The target is the epsilon chain of chloroplast ATP synthase from Pentapetalae. The site is a surface of beta strands and their adjoining loops, and the starting design is a 68-residue minibinder that meets it with two helices and an N-terminal loop. All structures and binding effects here are computed, not measured.

Target sequence: MTLLKLCVLTPNQIVWDSEVEQIILSTSSGQIGILPNHIPIATALNIGILRLNSNGQWFSIALMGGVARIANNAITILVKDAKVR

Starting binder: NEYEEEYSPEFAETIKNGIKETKALLAKVEAELEEDDDDEEVVKKKKQQRRILKVFLEVYNEALAAAQ

The two are predicted to dock like this:
């Protein structure tokens, strides 16, 4: 089973760092669902929700201001602030 | 269509502003580390912040190139 490597960072801490099965990223233009082998993307984030599925369980992270980069089954999300819910 | 990237004039400007802010924070953290009068735990946090800020610059520069 192919997994995604998810890393969520603020300027001063690592908020999330694990392998996950999929994510759903809510942006200003809509939702983006990311599964393994997704084509490369880069997008700006304003205020949104990242939903991630890890080991069959869903988690939510509130995001404020930043950018997401997806490539090579790696997801790097850089934000000004984040809160795990 | 659900996988489409969104390019906008604001995307490039957002990234450029992020780069400026990140460079300023990185310079501040590097200067603070040179003073070296803080507790060991504070120094560890500042070193982690320095590493994170370098990742921010790397990713921001990649995103800017893709947006142009």
């Amino acid at each position: 089973m192919t997994l995604l490597k998810l890393c969520v960072l603020t300027p001063n801490q690592i908020v999330w760092d694990s392998e996950v099965e999929q994510i759903i990223l809510s942006t200003s233009s809509g939702q983006i669902g990311i599964l393994p082998n997704h084509i490369p993307i880069a997008t700006a984030l304003n205020i949104g929700i990242l939903r991630l599925n890890s080991n069959g369980q869903w988690f939510s992270i509130a995001l404020m201001g930043g950018v997401a980069r997806i490539a090579n089954n790696a997801i790097t999300i850089l934000v000004k602030d984040a809160k795990v819910r | 269509n659900e996988y489409e990237e969104e390019y906008s004039p604001e995307f490039a400007e957002t990234i450029k502003n992020g780069i400026k802010e990140t460079k300023a924070l990185l310079a501040k953290v590097e200067a603070e580390l040179e003073e070296d009068d803080d507790d060991e735990e504070v120094v560890k946090k500042k070193k982690q912040q320095r590493r994170i800020l370098k990742v921010f610059l790397e990713v921001y520069n990649e995103a800017l190139a893709a947006a142009q």

The site includes target residues L9 to I14, I39 to A44, and strands bearing V67, R69 and L78. Each round mutates the parent, meaning the best binder so far, and only a predicted improvement replaces it.

Binder loop residue E6 hydrogen-bonds to target S29. Would dropping E6->K from consideration mean missing a better binder? No, it is predicted to bind about the same. The lysine finds no lasting partner, so the hydrogen bond seems dispensable.

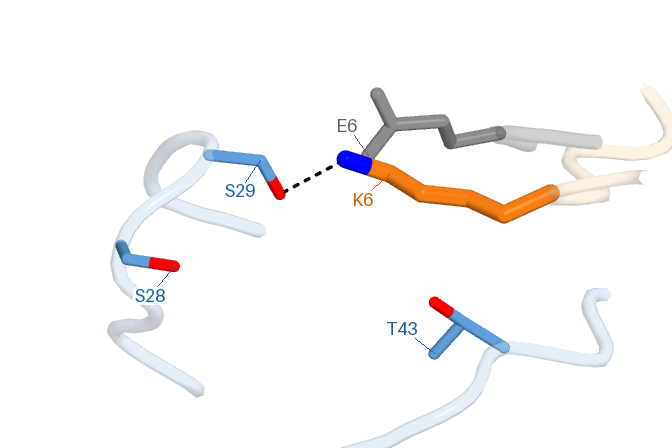
E6->K near target S28, S29 and T43, with the old side chain gray, the new one orange and target residues blue. Each close-up shows one of several predicted models, with close polar atoms joined by dashes; the description keeps to bonds found in a majority of the models.

Next to E6, binder E5 grazes target A42. For E5->I/E6->K, which way does predicted binding move? It stays about level. Isoleucine rests against target A42, while the lysine only brushes A42 and T43. This small nonpolar contact apparently adds little.

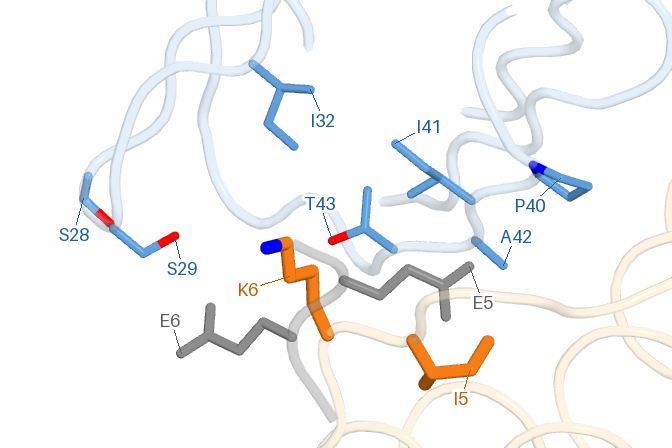
E5->I/E6->K near target S29, A42 and T43.

On the binder's second helix, Q49 lies against target N12, and F56 sits among target L9, T10, P11 and L78. Does Q49->H/F56->T improve binding? No, predicted binding is far worse, and the binder cannot be placed reliably. Small, polar threonine probably cannot fill the ring's largely nonpolar niche, though the histidine may contribute.

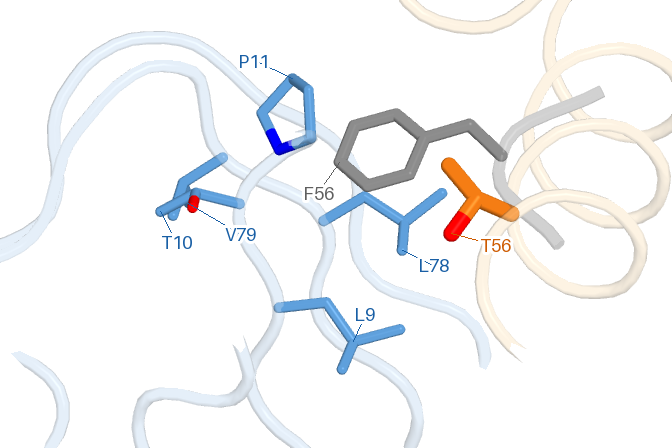
F56->T with target L9, T10, P11 and L78.

Binder L53 touches target P11, and binder V59 touches target R69 and L78. I'm curious: does L53->I/V59->S leave the target more firmly bound than the parent does? No, about as firmly in the prediction. Isoleucine keeps P11 and serine keeps only L78. The binder shifts, its T14 reaching target G66 while its I52 leaves target L9 and P11, so gains and losses may cancel.

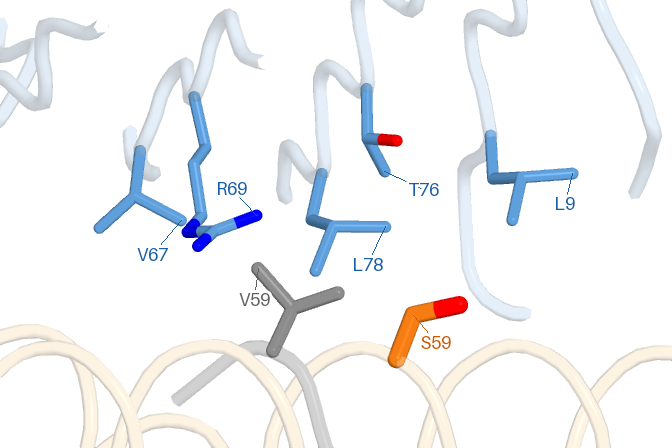
V59->S with target V67, R69 and L78.

Binder Q49 leans on target N12. Is the Q49->M variant predicted to bind more strongly? No, it appears comparable. Methionine reaches target P11 as well as N12, but extra nonpolar contact here seems to bring little.

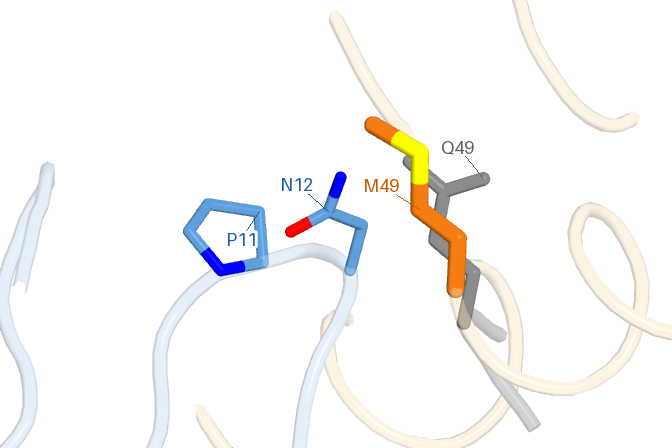
Q49->M beside target P11 and N12.

Binder Y3 skims target I41, while binder Y60 rests on target V67. True or false: with Y3->T/Y60->K, the binder no longer binds as well as the parent. True, it is predicted to bind less well, and its placement becomes uncertain. A charge may suit nonpolar V67 poorly, but two aromatic rings go at once, so either loss could matter.

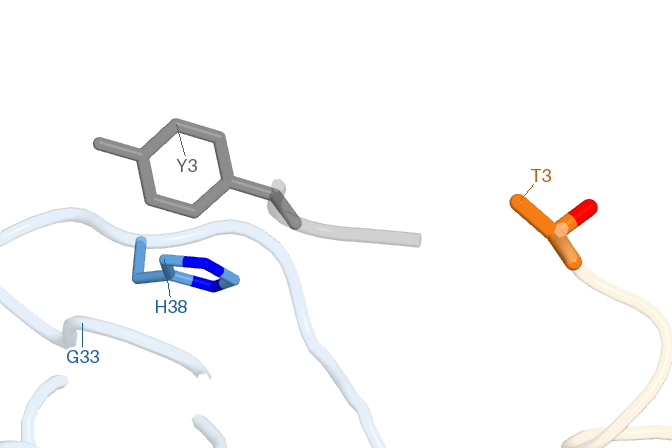
Y3->T near target G33 and H38, with the variant laid onto the parent's pose.

Binder Y3 has only that light touch on target I41, whereas binder F56 nestles against target L9 to P11 and L78. Would skipping Y3->F/F56->Q mean missing a better binder? No, predicted binding declines, and no dependable bound arrangement emerges. A polar replacement for F56 again accompanies a loss, suggesting that its niche prefers a hydrophobic group, although the mutation is not isolated.

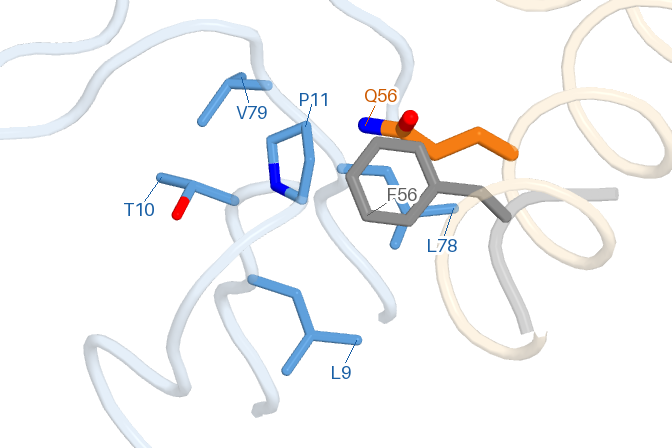
F56->Q with target L9, T10, P11 and L78.

Late in the second helix, binder A63 scarcely reaches target A42 and V67. In which direction does A63->V move predicted binding? Upward, by a large margin. Valine fits against target A42 and R69, and binder Y60 now reaches target L78. The two added methyl groups probably fill a gap that alanine leaves open. This variant becomes the parent.

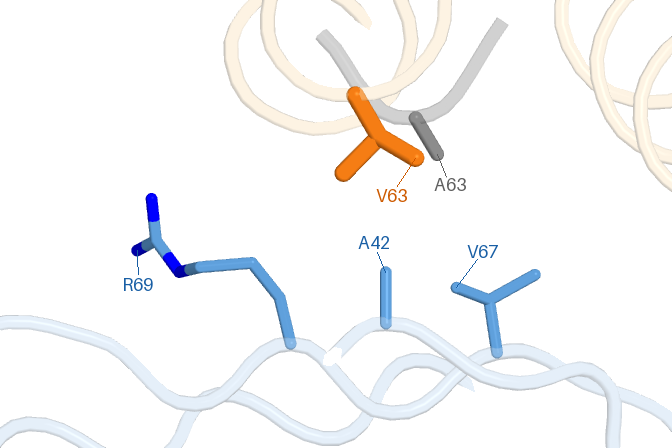
A63->V among target A42, V67 and R69.

Binder E2 brushes target P40, and binder Q49 still lies against target N12. Does E2->N/Q49->S improve predicted binding? Yes. Asparagine remains peripheral, while serine keeps N12 and hydrogen-bonds to the backbone of target P11. Its short side chain plausibly holds a hydroxyl at a suitable distance, though the two effects are not separated. Both mutations join A63->V in the parent.

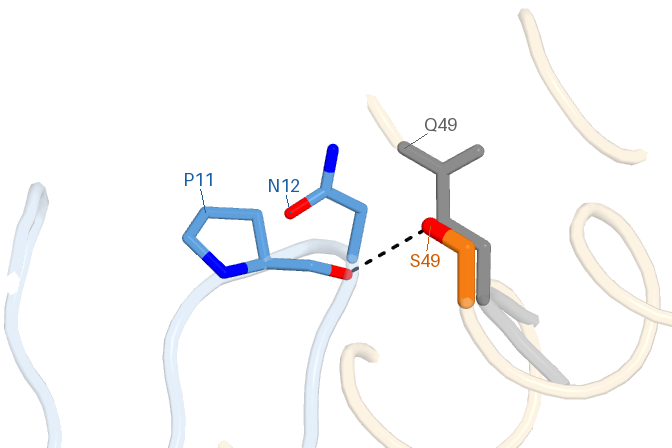
Q49->S beside target P11 and N12.

Binder E5 grazes target I41 and A42, and F11, on the binder's first helix, covers target A42, T43 and A44. Does E5->Y/F11->H hold the target more firmly than the parent does? No, far less firmly in the prediction. Tyrosine meets A42, but histidine keeps only A44. Binder I15, V55 and Y60 also lose target V67, L9 and L78, respectively. The smaller, more polar ring at position 11 may unsettle both helices, though the tyrosine could share the blame.

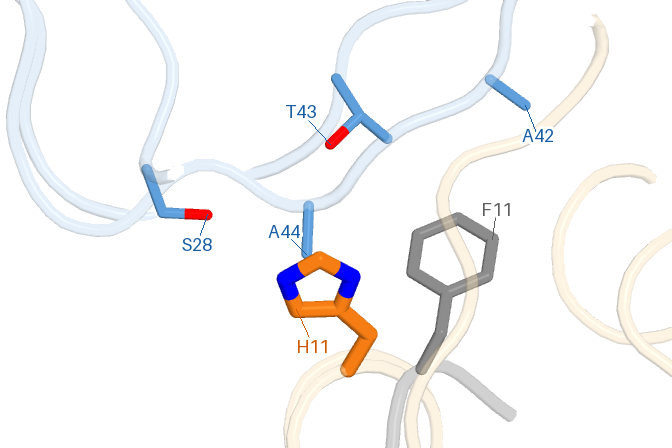
F11->H with target A42, T43 and A44.

On the second helix, binder I52 fits against target L9 and P11 through I14. Is I52->Y predicted to bind more strongly? No, it appears to bind far more weakly. Tyrosine touches the same residues and binder F56 gains target V79, but binder L25 loses target P11 and binder Y60 loses target L78. The bulky ring probably pushes other parts of the interface out of place.

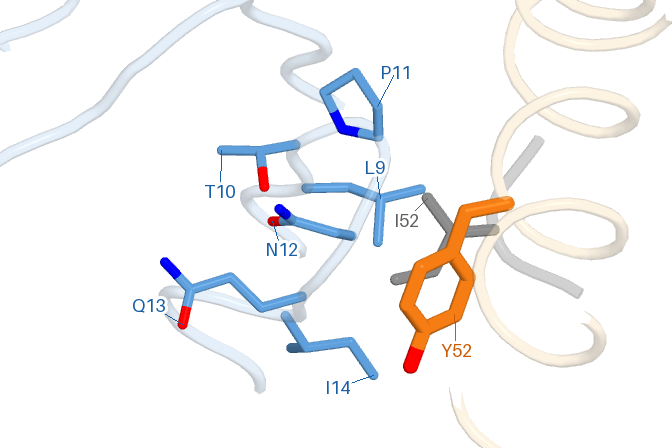
I52->Y against target L9 through I14.

Binder E4 touches target I39 and makes a backbone-to-backbone hydrogen bond with target P40, while binder I15 meets target V67. True or false: E4->I/I15->V binds less well than the parent. False, it is predicted to bind about as well. Isoleucine only skims P40 and valine only skims V67, but binder F11 now reaches V67, perhaps compensating.

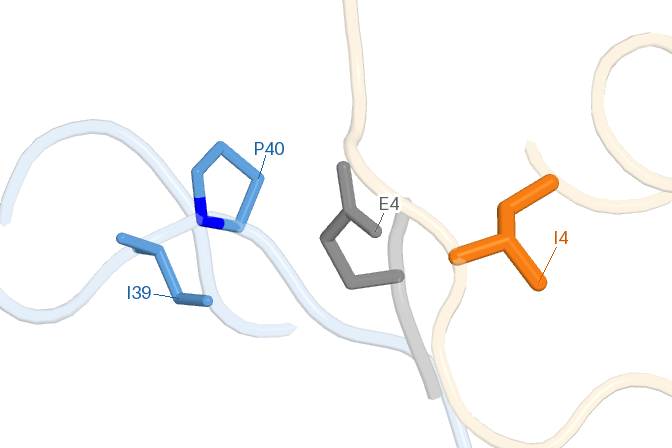
E4->I beside target I39 and P40.

Binder S49 hydrogen-bonds to the backbone of target P11, and binder Y60 spans target V67 and L78. Would discarding S49->Q/Y60->D mean missing a better binder? No, predicted binding falls steeply. Glutamine keeps target N12 but loses the hydrogen bond, aspartate hardly reaches V67 or L78, and binder L25 leaves P11. Both mutations may cost something, and a short, charged side chain seems a poor match for that hydrophobic patch.

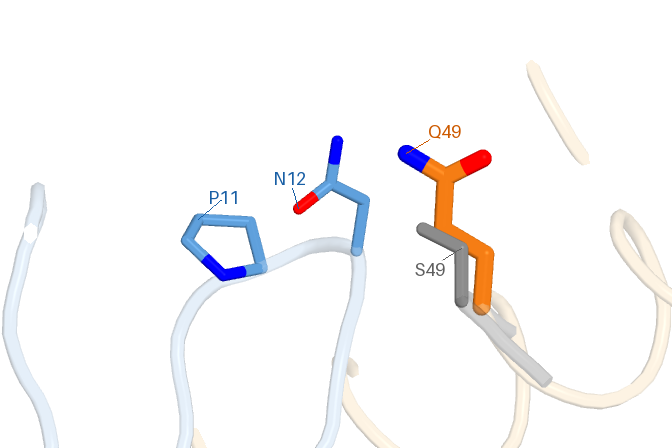
S49->Q beside target P11 and N12.

Binder L25, on the first helix, rests on target P11, and binder V59 on target R69 and L78. Which way does L25->N/V59->M send predicted binding? Downward. Methionine adds target V67 and T76, and binder E6 gains target A42, but asparagine nearly loses P11. Uncovering the proline may outweigh the gains, or methionine may crowd its neighbors.

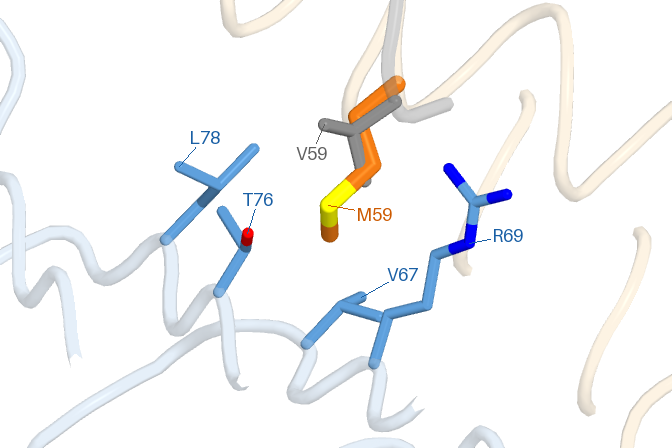
V59->M with target V67, R69, T76 and L78.

Binder E4 lies along target I39 and P40. Does E4->G improve binding? No, it is predicted to be roughly neutral. Glycine only brushes target P40 and I41, suggesting that neither the glutamate side chain nor the backbone hydrogen bond is essential.

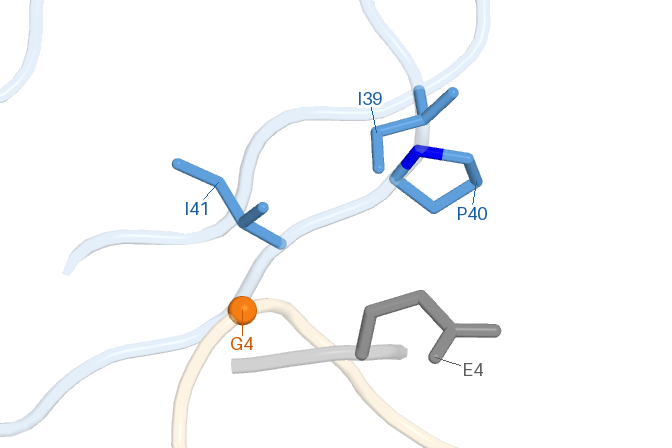
E4->G near target I39, P40 and I41.

E4->F puts a large ring in place of the same glutamate beside target I39 and P40. Would you expect a firmer hold than the parent's? The predicted hold is about equally firm. Phenylalanine settles on target I41 instead, so this loop position seems tolerant of very different sizes.

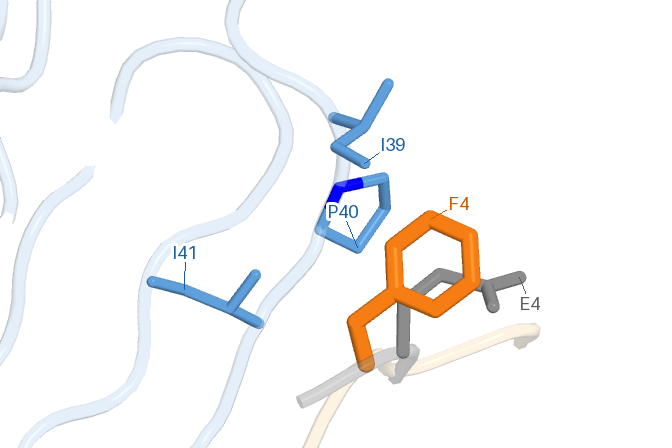
E4->F near target I39, P40 and I41.

In the current parent, binder Y3 lies against target P40, I41 and R69, and binder F11 against target A42 to A44. Is Y3->Q/F11->Y predicted to bind more strongly? No, it appears to bind far more weakly. Glutamine has no stable contact, while the new tyrosine touches target A44 and hydrogen-bonds to its backbone and to T43. The binder shifts: its F56 and V63 gain target V79 and V67, but its I15, V55 and Y60 lose contacts. The hydrogen bonds apparently cannot repay the lost packing.

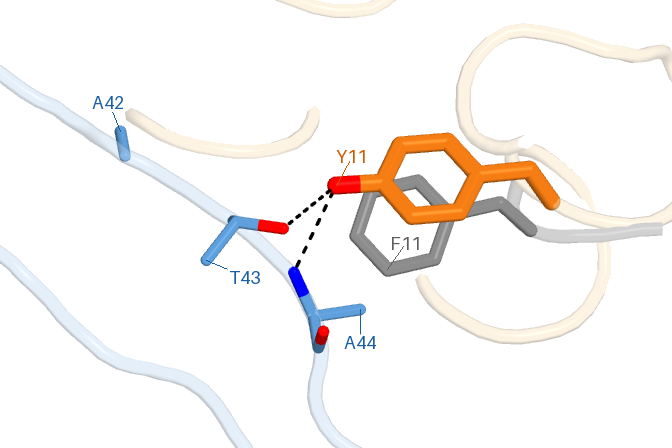
F11->Y with target A42, T43 and A44, the parent laid onto the new pose.

Y3->F/F11->V replaces the same two binder rings, which together cover target P40 to A44. True or false: it binds less well than the parent. True, predicted binding is far poorer. Phenylalanine at position 3 touches target A42 instead of the tyrosine's partners, and valine retains only A44. Both are hydrophobic, so shape and reach probably matter too, though their effects cannot be separated.

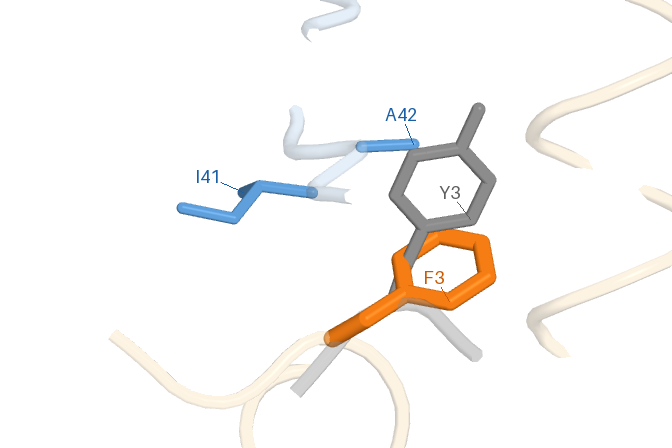
Y3->F near target I41 and A42, the parent laid onto the new pose.

Y3->P alone removes the binder ring that meets target P40, I41 and R69. Would leaving it out mean missing a better binder? No, predicted binding declines. Proline makes no persistent contact, suggesting that the tyrosine's packing is useful, although proline may also reshape the loop.

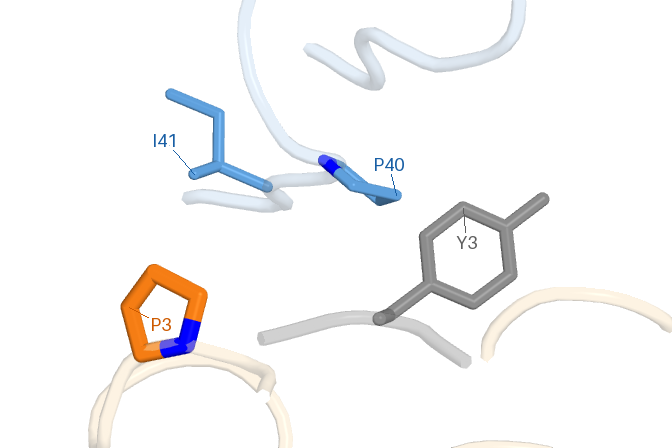
Y3->P near target P40 and I41, the parent laid onto the new pose.

The best design overall carries E2->N/Q49->S/A63->V. It is predicted to bind far better than the start, with a confidently modelled interface.

Final binder: NNYEEEYSPEFAETIKNGIKETKALLAKVEAELEEDDDDEEVVKKKKQSRRILKVFLEVYNEVLAAAQ

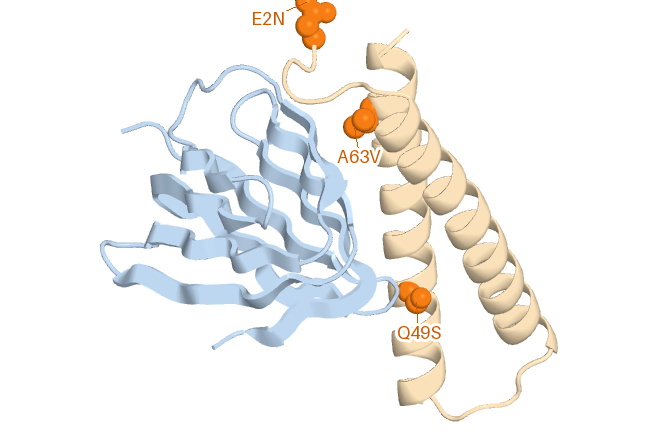
The final complex, with the target pale blue, the binder pale orange and the side chains that differ from the start as orange spheres.

Against this target, the predictions favor closely fitted hydrophobic side chains. The clearest gain comes from valine at binder position 63, against target A42 and R69. Isoleucine suits position 52 much better than tyrosine, and tyrosine suits position 3 better than proline. Paired mutations suggest, less directly, keeping binder F11 on target A42 to A44, F56 among target L9, P11 and L78, Y60 over target V67 and L78, and L25 on target P11. They also favor a small hydrogen-bond donor, serine, at binder position 49. Binder E62 keeps a salt bridge to target R69, though its worth is untested.

Binder loop positions 4 and 6 appear tolerant but offer no predicted gain. The predictions argue against adding bulk at position 52, replacing the interface rings with small, polar or charged groups, and trading established packing for additional contacts or hydrogen bonds.